Mutating an antibody Fv against a phage protein

The starting design was an antibody Fv modelled against a phage protein. All structures and binding outcomes here came from computation, not from experimental measurement.

Target: MLAEQAKRLARINRAALLKSKKKTYKYVKKRIVSSVEIGGSFVQFNRDEISYEAIKAIYKEGYTLQLSNEYGTTILTVIWE

Starting design: VH: QVQLVQSGAEVKKPGESVKVSCKASGYSFTRRAIHWVRQAPGQGLEWMGWIHTGNGFTQYNEKFKGRVTITADKSTSTAYMELSSLRSEDTAVYYCARRIRPSIYWGQGTTVTVSS VL: DIQMTQSPSSLSASVGDRVTITCKASQNIVLDLAWYQQKPGKAPKLLISSTSTLQSGVPSRFSGSGSGTDFTLTISSLQPEDFATYFCQQDYFNILTFGQGTKVEIK

Co-folded model of the target and the binder:
């Protein structure tokens, strides 16, 4: 692999990694399951850490979604009770 | 199947309060969002707030913050909206709406008239 | 600030006309977009949910489309009973936001 090819591929891969750094549907579902196991009725996330695709998928599954602002942080609350 | 029956029309003076009731019938009252929406004469619909009847979460439109209180009574399957410090601009039809996706079920509306 | 910008605010049309009404959301994320019909003295009637899902009992001349922040209600052949006011509505994290409405009047 030529050095210029490696440099170009590294830039492409860094851009893809930055785009994917947000938490996905799997992460949100794991948090929901953990909360259910201890009798919880909701979970909360920093909104900015959750991908739009995960939010849409959770919404389609029938969860109630709420946004609130707490000291400059936008909180996503996922509610099932 | 789901019916929302609201309390009757009210005539109020500026500075008074009004409390509108919304009784749900049919399936379970709990674990659902109940919204309150109003419509002034000749105007569009305006969302006031909601309550989650399962856990009591409430959220209000900032326009009404401090004047609106939304509550629910599970034993009577009834939601309430109280609007205080009434002004003439609060003259409107007030609706409760229950969201059961994909559907939304509306109450028949309660006319509140505020005049001096 | 969460807003639905609906246009036009009114329109005049004849029976048989094709009518198009648009809504634009001020937020990048729109979870559920609905269209309502309202006649004077009546509660709103849900026509379309989830952008394009026609509700039971609603005539097939009504259709909805759109994506992202831009949404459209179309009436393919206007009927006498369709003269009413139409609203879009979005669910933005359980905050209901309504368009200002479009009054469809007889020409």
């Amino acid at each position: 692999m030529l050095a210029e090819q490696a440099k170009r591929l590294a830039r492409i891969n860094r851009a893809a990694l930055l785009k994917s750094k947000k938490k996905t549907y799997k992460y949100v579902k794991k948090r929901i399951v953990s909360s259910v196991e201890i009798g919880g009725s909701f979970v909360q996330f920093n909104r900015d850490e959750i991908s739009y695709e995960a939010i849409k998928a959770i919404y389609k599954e029938g969860y109630t979604l709420q946004l609130s602002n707490e000291y400059g942080t936008t909180i996503l609350t996922v509610i099932w009770e | 199947q789901v019916q929302l029956v609201q309390s009757g029309a009210e005539v109020k003076k500026p500075g008074e309060s009004v409390k509108v009731s919304c009784k749900a019938s049919g399936y379970s009252f709990t674990r659902r969002a109940i919204h309150w929406v109003r419509q002034a004469p000749g105007q569009g619909l305006e969302w006031m707030g909601w309550i989650h009847t399962g856990n009591g979460f409430t959220q209000y439109n900032e326009k009404f913050k401090g004047r609106v209180t939304i509550t629910a009574d599970k034993s009577t399957s009834t939601a309430y909206m109280e609007l205080s410090s009434l002004r003439s601009e609060d003259t409107a039809v007030y609706y409760c709406a229950r969201r059961i996706r994909p559907s939304i079920y509306w109450g028949q509306g309660t006319t509140v008239t505020v005049s001096s | 600030d969460i807003q639905m910008t609906q246009s036009p605010s009114s329109l005049s049309a004849s029976v048989g006309d094709r009518v198009t009404i648009t809504c634009k959301a001020s937020q990048n994320i729109v979870l559920d977009l609905a269209w309502y019909q309202q006649k004077p003295g009546k509660a709103p009637k849900l026509l379309i949910s989830s952008t394009s899902t026609l509700q039971s009992g609603v005539p097939s001349r009504f259709s909805g489309s759109g994506s992202g922040t831009d949404f459209t209600l179309t009436i393919s052949s206007l009927q006498p009973e369709d003269f009413a006011t139409y609203f879009c509505q979005q669910d933005y994290f359980n905050i209901l936001t309504f368009g200002q409405g479009t009054k469809v009047e007889i020409k």

Numbering is sequential along each chain, and binder residues are marked VH or VL. At the start, VH W50, H52 and F57 covered target strand residues F42, T64 and I79. VL F93 sat among target I55, L65, Q66, L67 and L76. Target Y59, on a helix, hydrogen-bonded with VH R99, VL D32 and VL D91.

Applied to this design, VH P102V with VL I29Y was predicted to be neutral for binding. Neither residue at VH 102 made steady contact with the target, and the VL tyrosine lay against target Y52 as isoleucine had. The VL V30 backbone gained a hydrogen bond to target Y52, while VH H52 lost its bond to the target E81 backbone. The starting design remained the parent sequence.

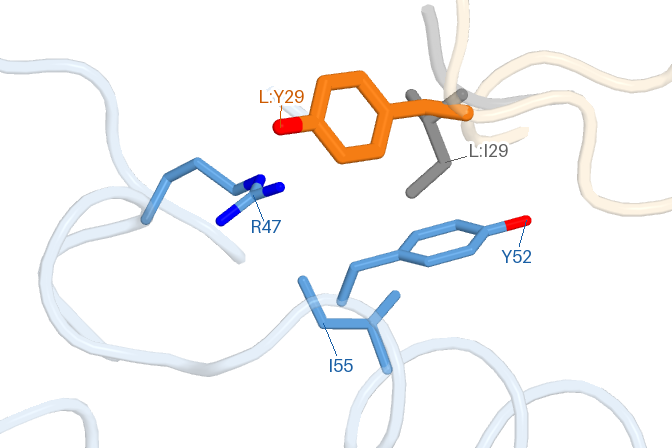
VL I29Y beside target R47, Y52 and I55, with the old side chain gray, the new one orange and target residues blue. The close-ups each come from a single predicted structure, whose polar contacts are dashed; a bond that most other predictions lack is treated as absent in the text.

With VH R101E, VL I29Y and VL F93Y, affinity was expected to rise. VH R101 had hydrogen-bonded to the target backbone at Y59, G62 and Y63. The glutamate instead rested against target K60, plausibly a better charge match, and VH R99 took over the backbone bonds to target Y59 and Y63. Both VL tyrosines kept their predecessors' contacts. No single mutation could be credited, and all three entered the parent sequence.

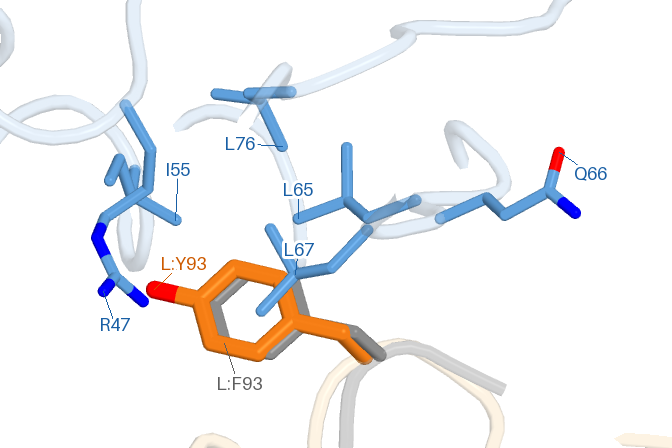
VL F93Y among target R47, I55, L65, Q66, L67 and L76.

VH G54P made predicted binding weaker. Proline pressed against target E81, which glycine had only grazed, but VH F57 lost contact with target F42 and I79, and VH R99 lost its bond to the target Y59 backbone. The rigid ring may have distorted CDR-H2. The candidate was dropped.

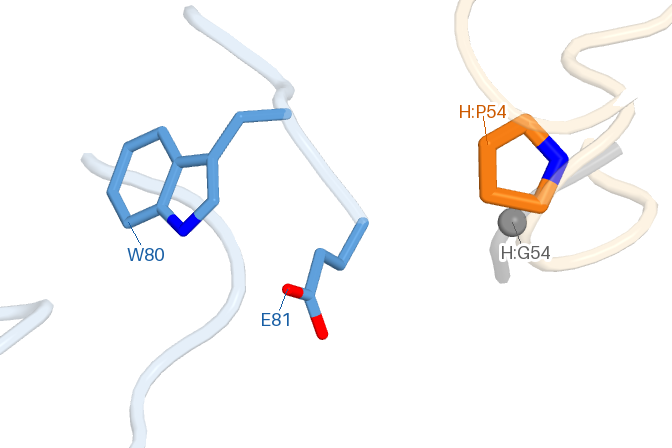
VH G54P near target W80 and E81.

The next candidate carried VH T58K and VH I104Y, and the computed outcome was an improvement. The lysine, like threonine, only brushed target Q66. The tyrosine hydrogen-bonded to target Y59 from a position that had made no stable contact. VH R32 also gained a bond to the target G62 backbone, and VH F57 reached target T77. The tyrosine seemed the likelier contributor, though it was not tested alone. Both mutations were carried forward.

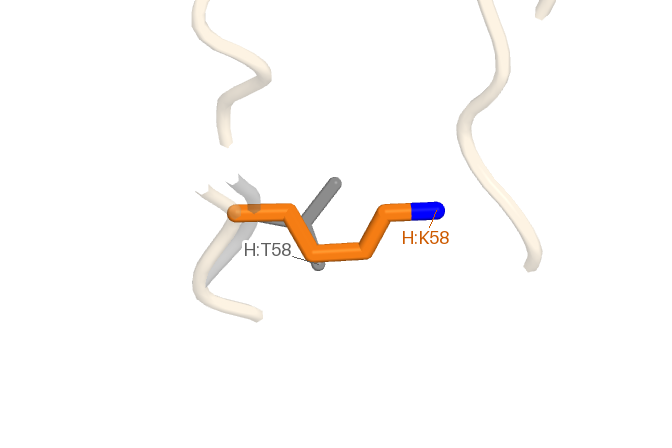
VH T58K, with no target residue near enough to draw.

Modelled engagement of the VL Y29L and VL Y93L candidate faded sharply. VL L29 scarcely reached target Y52, while VL L93 kept target L65, L67 and L76 but lost I55. VH R32 also came away from target G62. The leucines probably filled less space than the rings, and new VL L31 contacts with target Y52 and K56 did not compensate. The parent sequence stood.

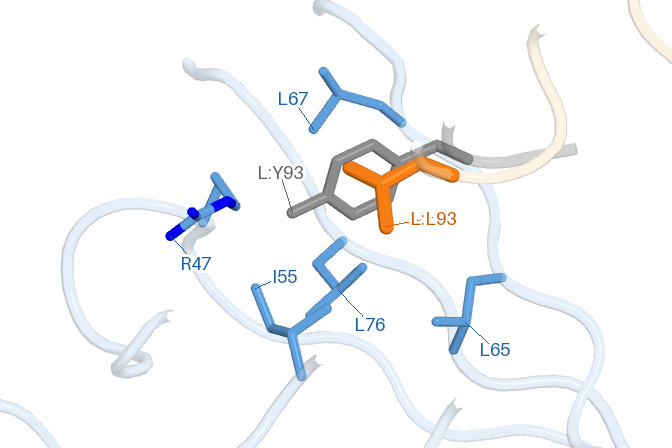
VL Y93L with target R47, I55, L65, L67 and L76.

Applied to the parent sequence, VH E101G with VL Y29L was predicted to be detrimental. The glutamate had lightly touched target Y59 through G62, whereas glycine only skimmed K60. This time the leucine held contact with target Y52, but VH R32 left target G62 and VH R99 lost a hydrogen bond to target Y59. Glycine may have loosened CDR-H3, although the leucine could have shared the cost. Neither was kept.

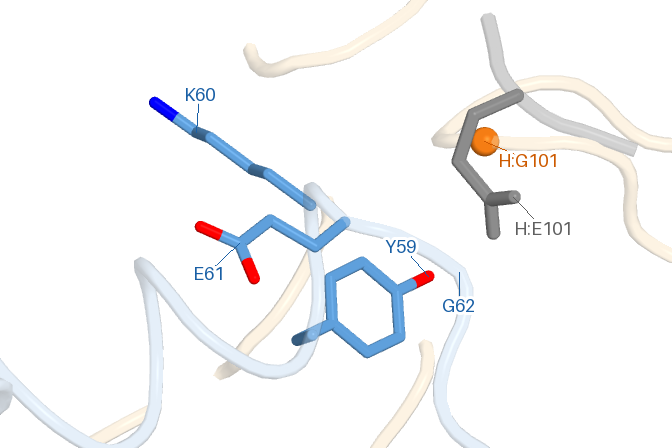
VH E101G beside target Y59, K60, E61 and G62.

With VH N55T, affinity was expected to hold steady. Asparagine had hydrogen-bonded to target S41 and the E81 backbone, while threonine leaned on target I79 instead. Nonpolar contact apparently made up for the lost bonds, and the parent sequence was retained.

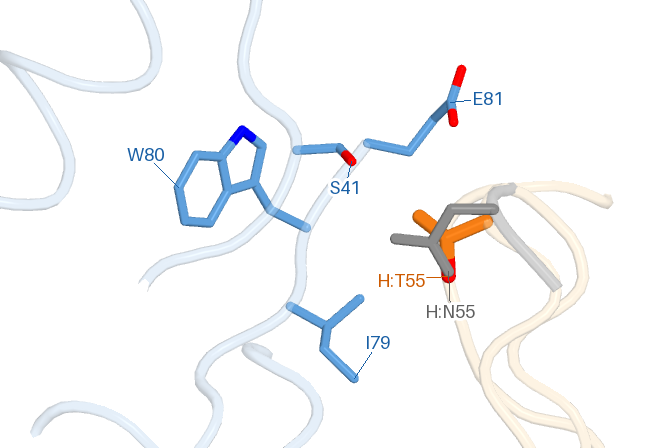
VH N55T near target S41, I79, W80 and E81.

VL Y92R made modelled binding much weaker. Tyrosine had lain against target L67, but arginine found no lasting partner, suggesting that a flexible, charged side chain was a poor cover for this leucine. VL Y93 gained a hydrogen bond to target R47, while VH R32 lost its bond to the target G62 backbone. The mutation was discarded.

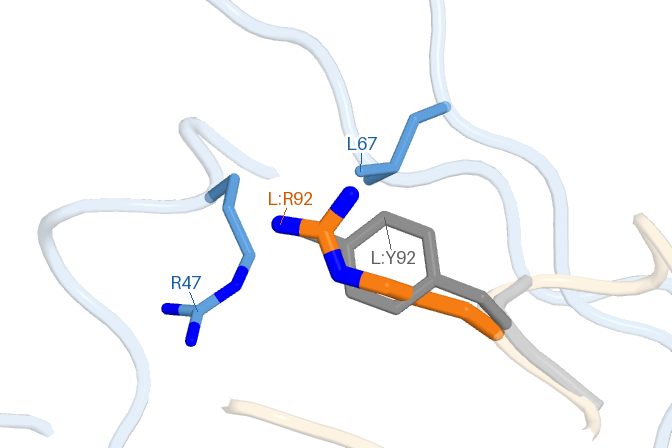
VL Y92R with target R47 and L67.

Another candidate carried VL L31A, and the predicted outcome was a steep decline. Leucine had spanned target I55 and Y59, whereas alanine reached only Y59, probably leaving a gap against the helix. VH R99 also lost a hydrogen bond to target Y59. The bond from VL Y93 to target R47 appeared again without offsetting the loss, so leucine stayed.

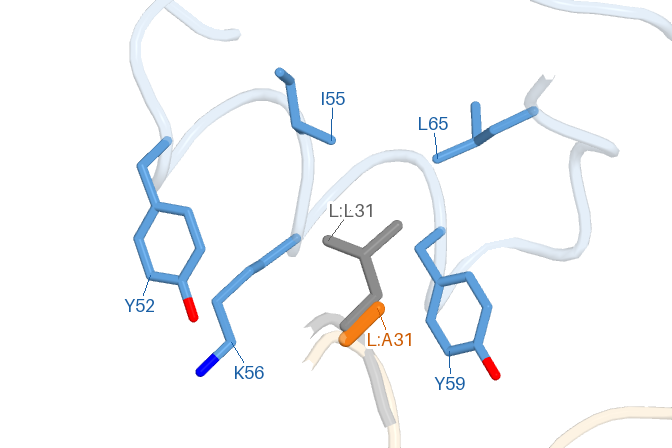
VL L31A among target Y52, I55, K56, Y59 and L65.

For VL D32I with VL N94V, computed engagement fell off greatly. Isoleucine touched target Y59 and K60 but could not replace the aspartate's hydrogen bond to Y59. The asparagine had made only glancing contacts, while valine met target Q66 and formed a backbone-to-backbone bond with target L65. VH R32 lost its packing against target G62. Removing a polar partner of target Y59 seemed the likelier cause, though the pair was never separated. Both were dropped.

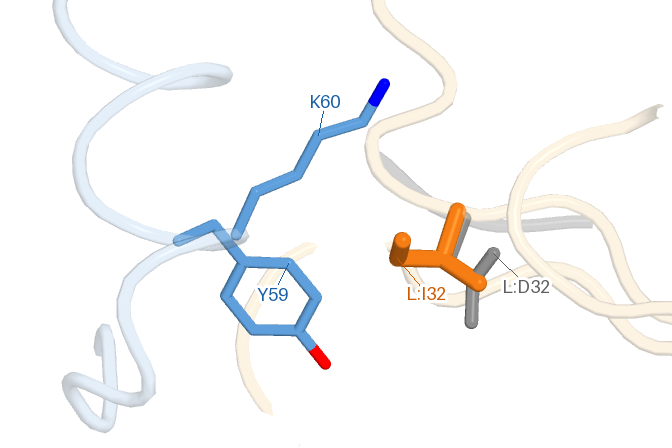
VL D32I beside target Y59 and K60.

Applied alone, VL Y93I was predicted to be strongly detrimental. Isoleucine retained target I55, L65, L67 and L76 and added Q66, and new hydrogen bonds appeared at VH K58 and Q59. The contacts therefore did not explain the result, though a flat ring may fit this patch better than a branched chain. Tyrosine stayed.

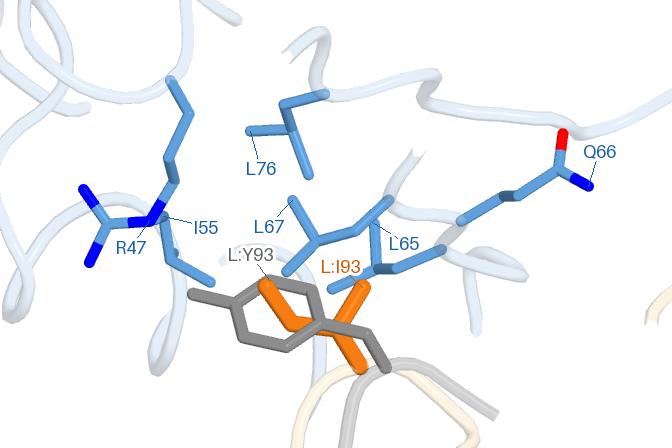
VL Y93I among target R47, I55, L65, Q66, L67 and L76.

With VL V30I, predicted affinity rose. Both residues hydrogen-bonded to target Y52 through their own backbone, so the benefit looked indirect. VL L31 now reached target L65, and VL Y93 bonded to target R47, suggesting that the larger side chain adjusted how the VL loops sat. The mutation joined the parent sequence.

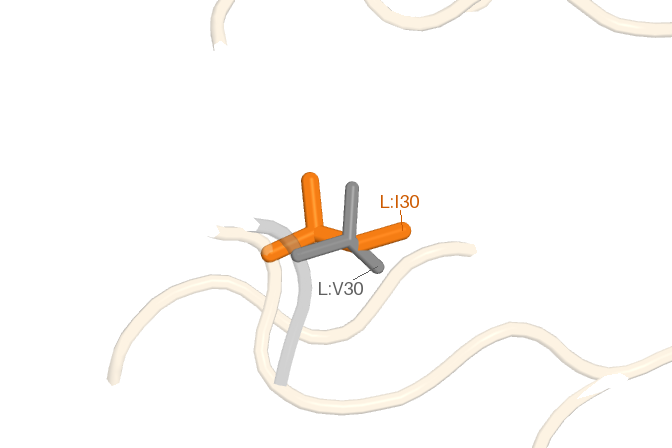
VL V30I, with no target residue close enough to show.

VL D91E made computed binding weaker. Glutamate preserved the hydrogen bond and packing with target Y59, and VL S50 gained a bond to target K60. However, contacts were lost between VL L31 and target L65 and between VH R32 and target G62, as was the bond from VH N55 to target S41. The extra methylene may have nudged the interface out of register. Aspartate was retained.

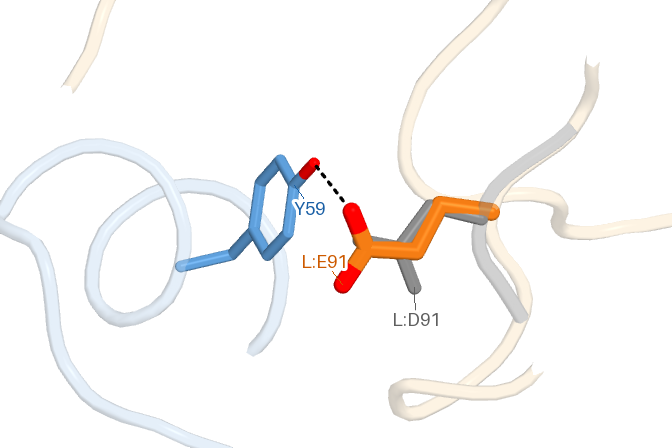
VL D91E beside target Y59.

VH G54N and VH N55H were introduced together, and the predicted outcome was essentially no change. The histidine kept the bond to target S41 but gave up E81, which the new asparagine now contacted. VH R31 gained a salt bridge to target E81 and VH H52 a hydrogen bond to target T64, while VL Y93 lost its bond to target R47. These exchanges apparently cancelled, and neither mutation was adopted.

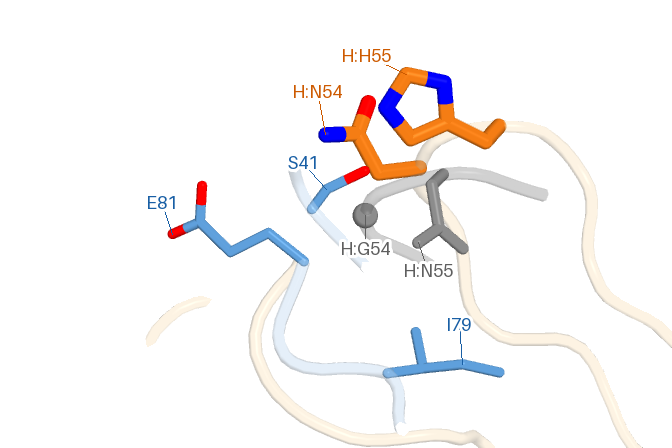
VH G54N and N55H near target S41, I79 and E81.

Modelled engagement of the VH N55T and VL Y93F candidate remained steady. Threonine again traded target S41 and E81 for I79. Phenylalanine held target I55, L67 and L76 but lost L65, Q66 and the hydrogen bond to R47, and VL L31 also slipped off target L65. The ring thus seemed to matter more than its hydroxyl. The parent sequence was unchanged.

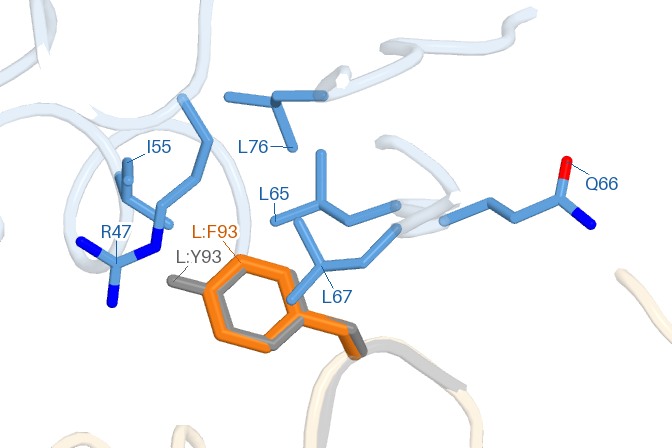
VL Y93F among target R47, I55, L65, Q66, L67 and L76.

The best design overall carried VH T58K, R101E and I104Y with VL I29Y, V30I and F93Y. It was predicted to bind far better than the start, with a confidently modelled interface.

Final design: VH: QVQLVQSGAEVKKPGESVKVSCKASGYSFTRRAIHWVRQAPGQGLEWMGWIHTGNGFKQYNEKFKGRVTITADKSTSTAYMELSSLRSEDTAVYYCARRIEPSYYWGQGTTVTVSS VL: DIQMTQSPSSLSASVGDRVTITCKASQNYILDLAWYQQKPGKAPKLLISSTSTLQSGVPSRFSGSGSGTDFTLTISSLQPEDFATYFCQQDYYNILTFGQGTKVEIK

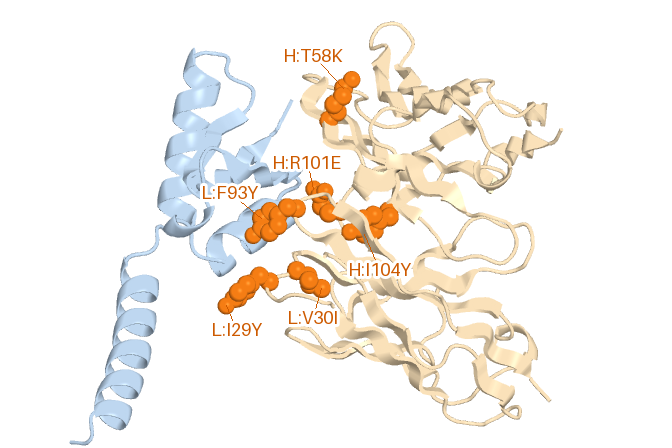
The final complex, with the target pale blue, the binder pale orange and mutated side chains as orange spheres.

The predictions favored surrounding target Y59 with hydrogen-bonding side chains: VH R99, VH Y104 and short aspartates at VL 32 and 91. On the hydrophobic patch of target I55, L65, L67 and L76, they favored an aromatic ring at VL 93, tyrosine at VL 92 and leucine at VL 31, supported by isoleucine at VL 30. VL Y29 covered target Y52, and the aromatic VH W50, H52 and F57 covered the strands, while VH 55 tolerated other polar residues. The models argued against proline at VH 54, alanine at VL 31, glutamate at VL 91, arginine at VL 92 and aliphatic residues at VL 93. Glycine at VH 101, leucine at VL 29 and isoleucine at VL 32 also looked unfavorable, but were seen only alongside other mutations.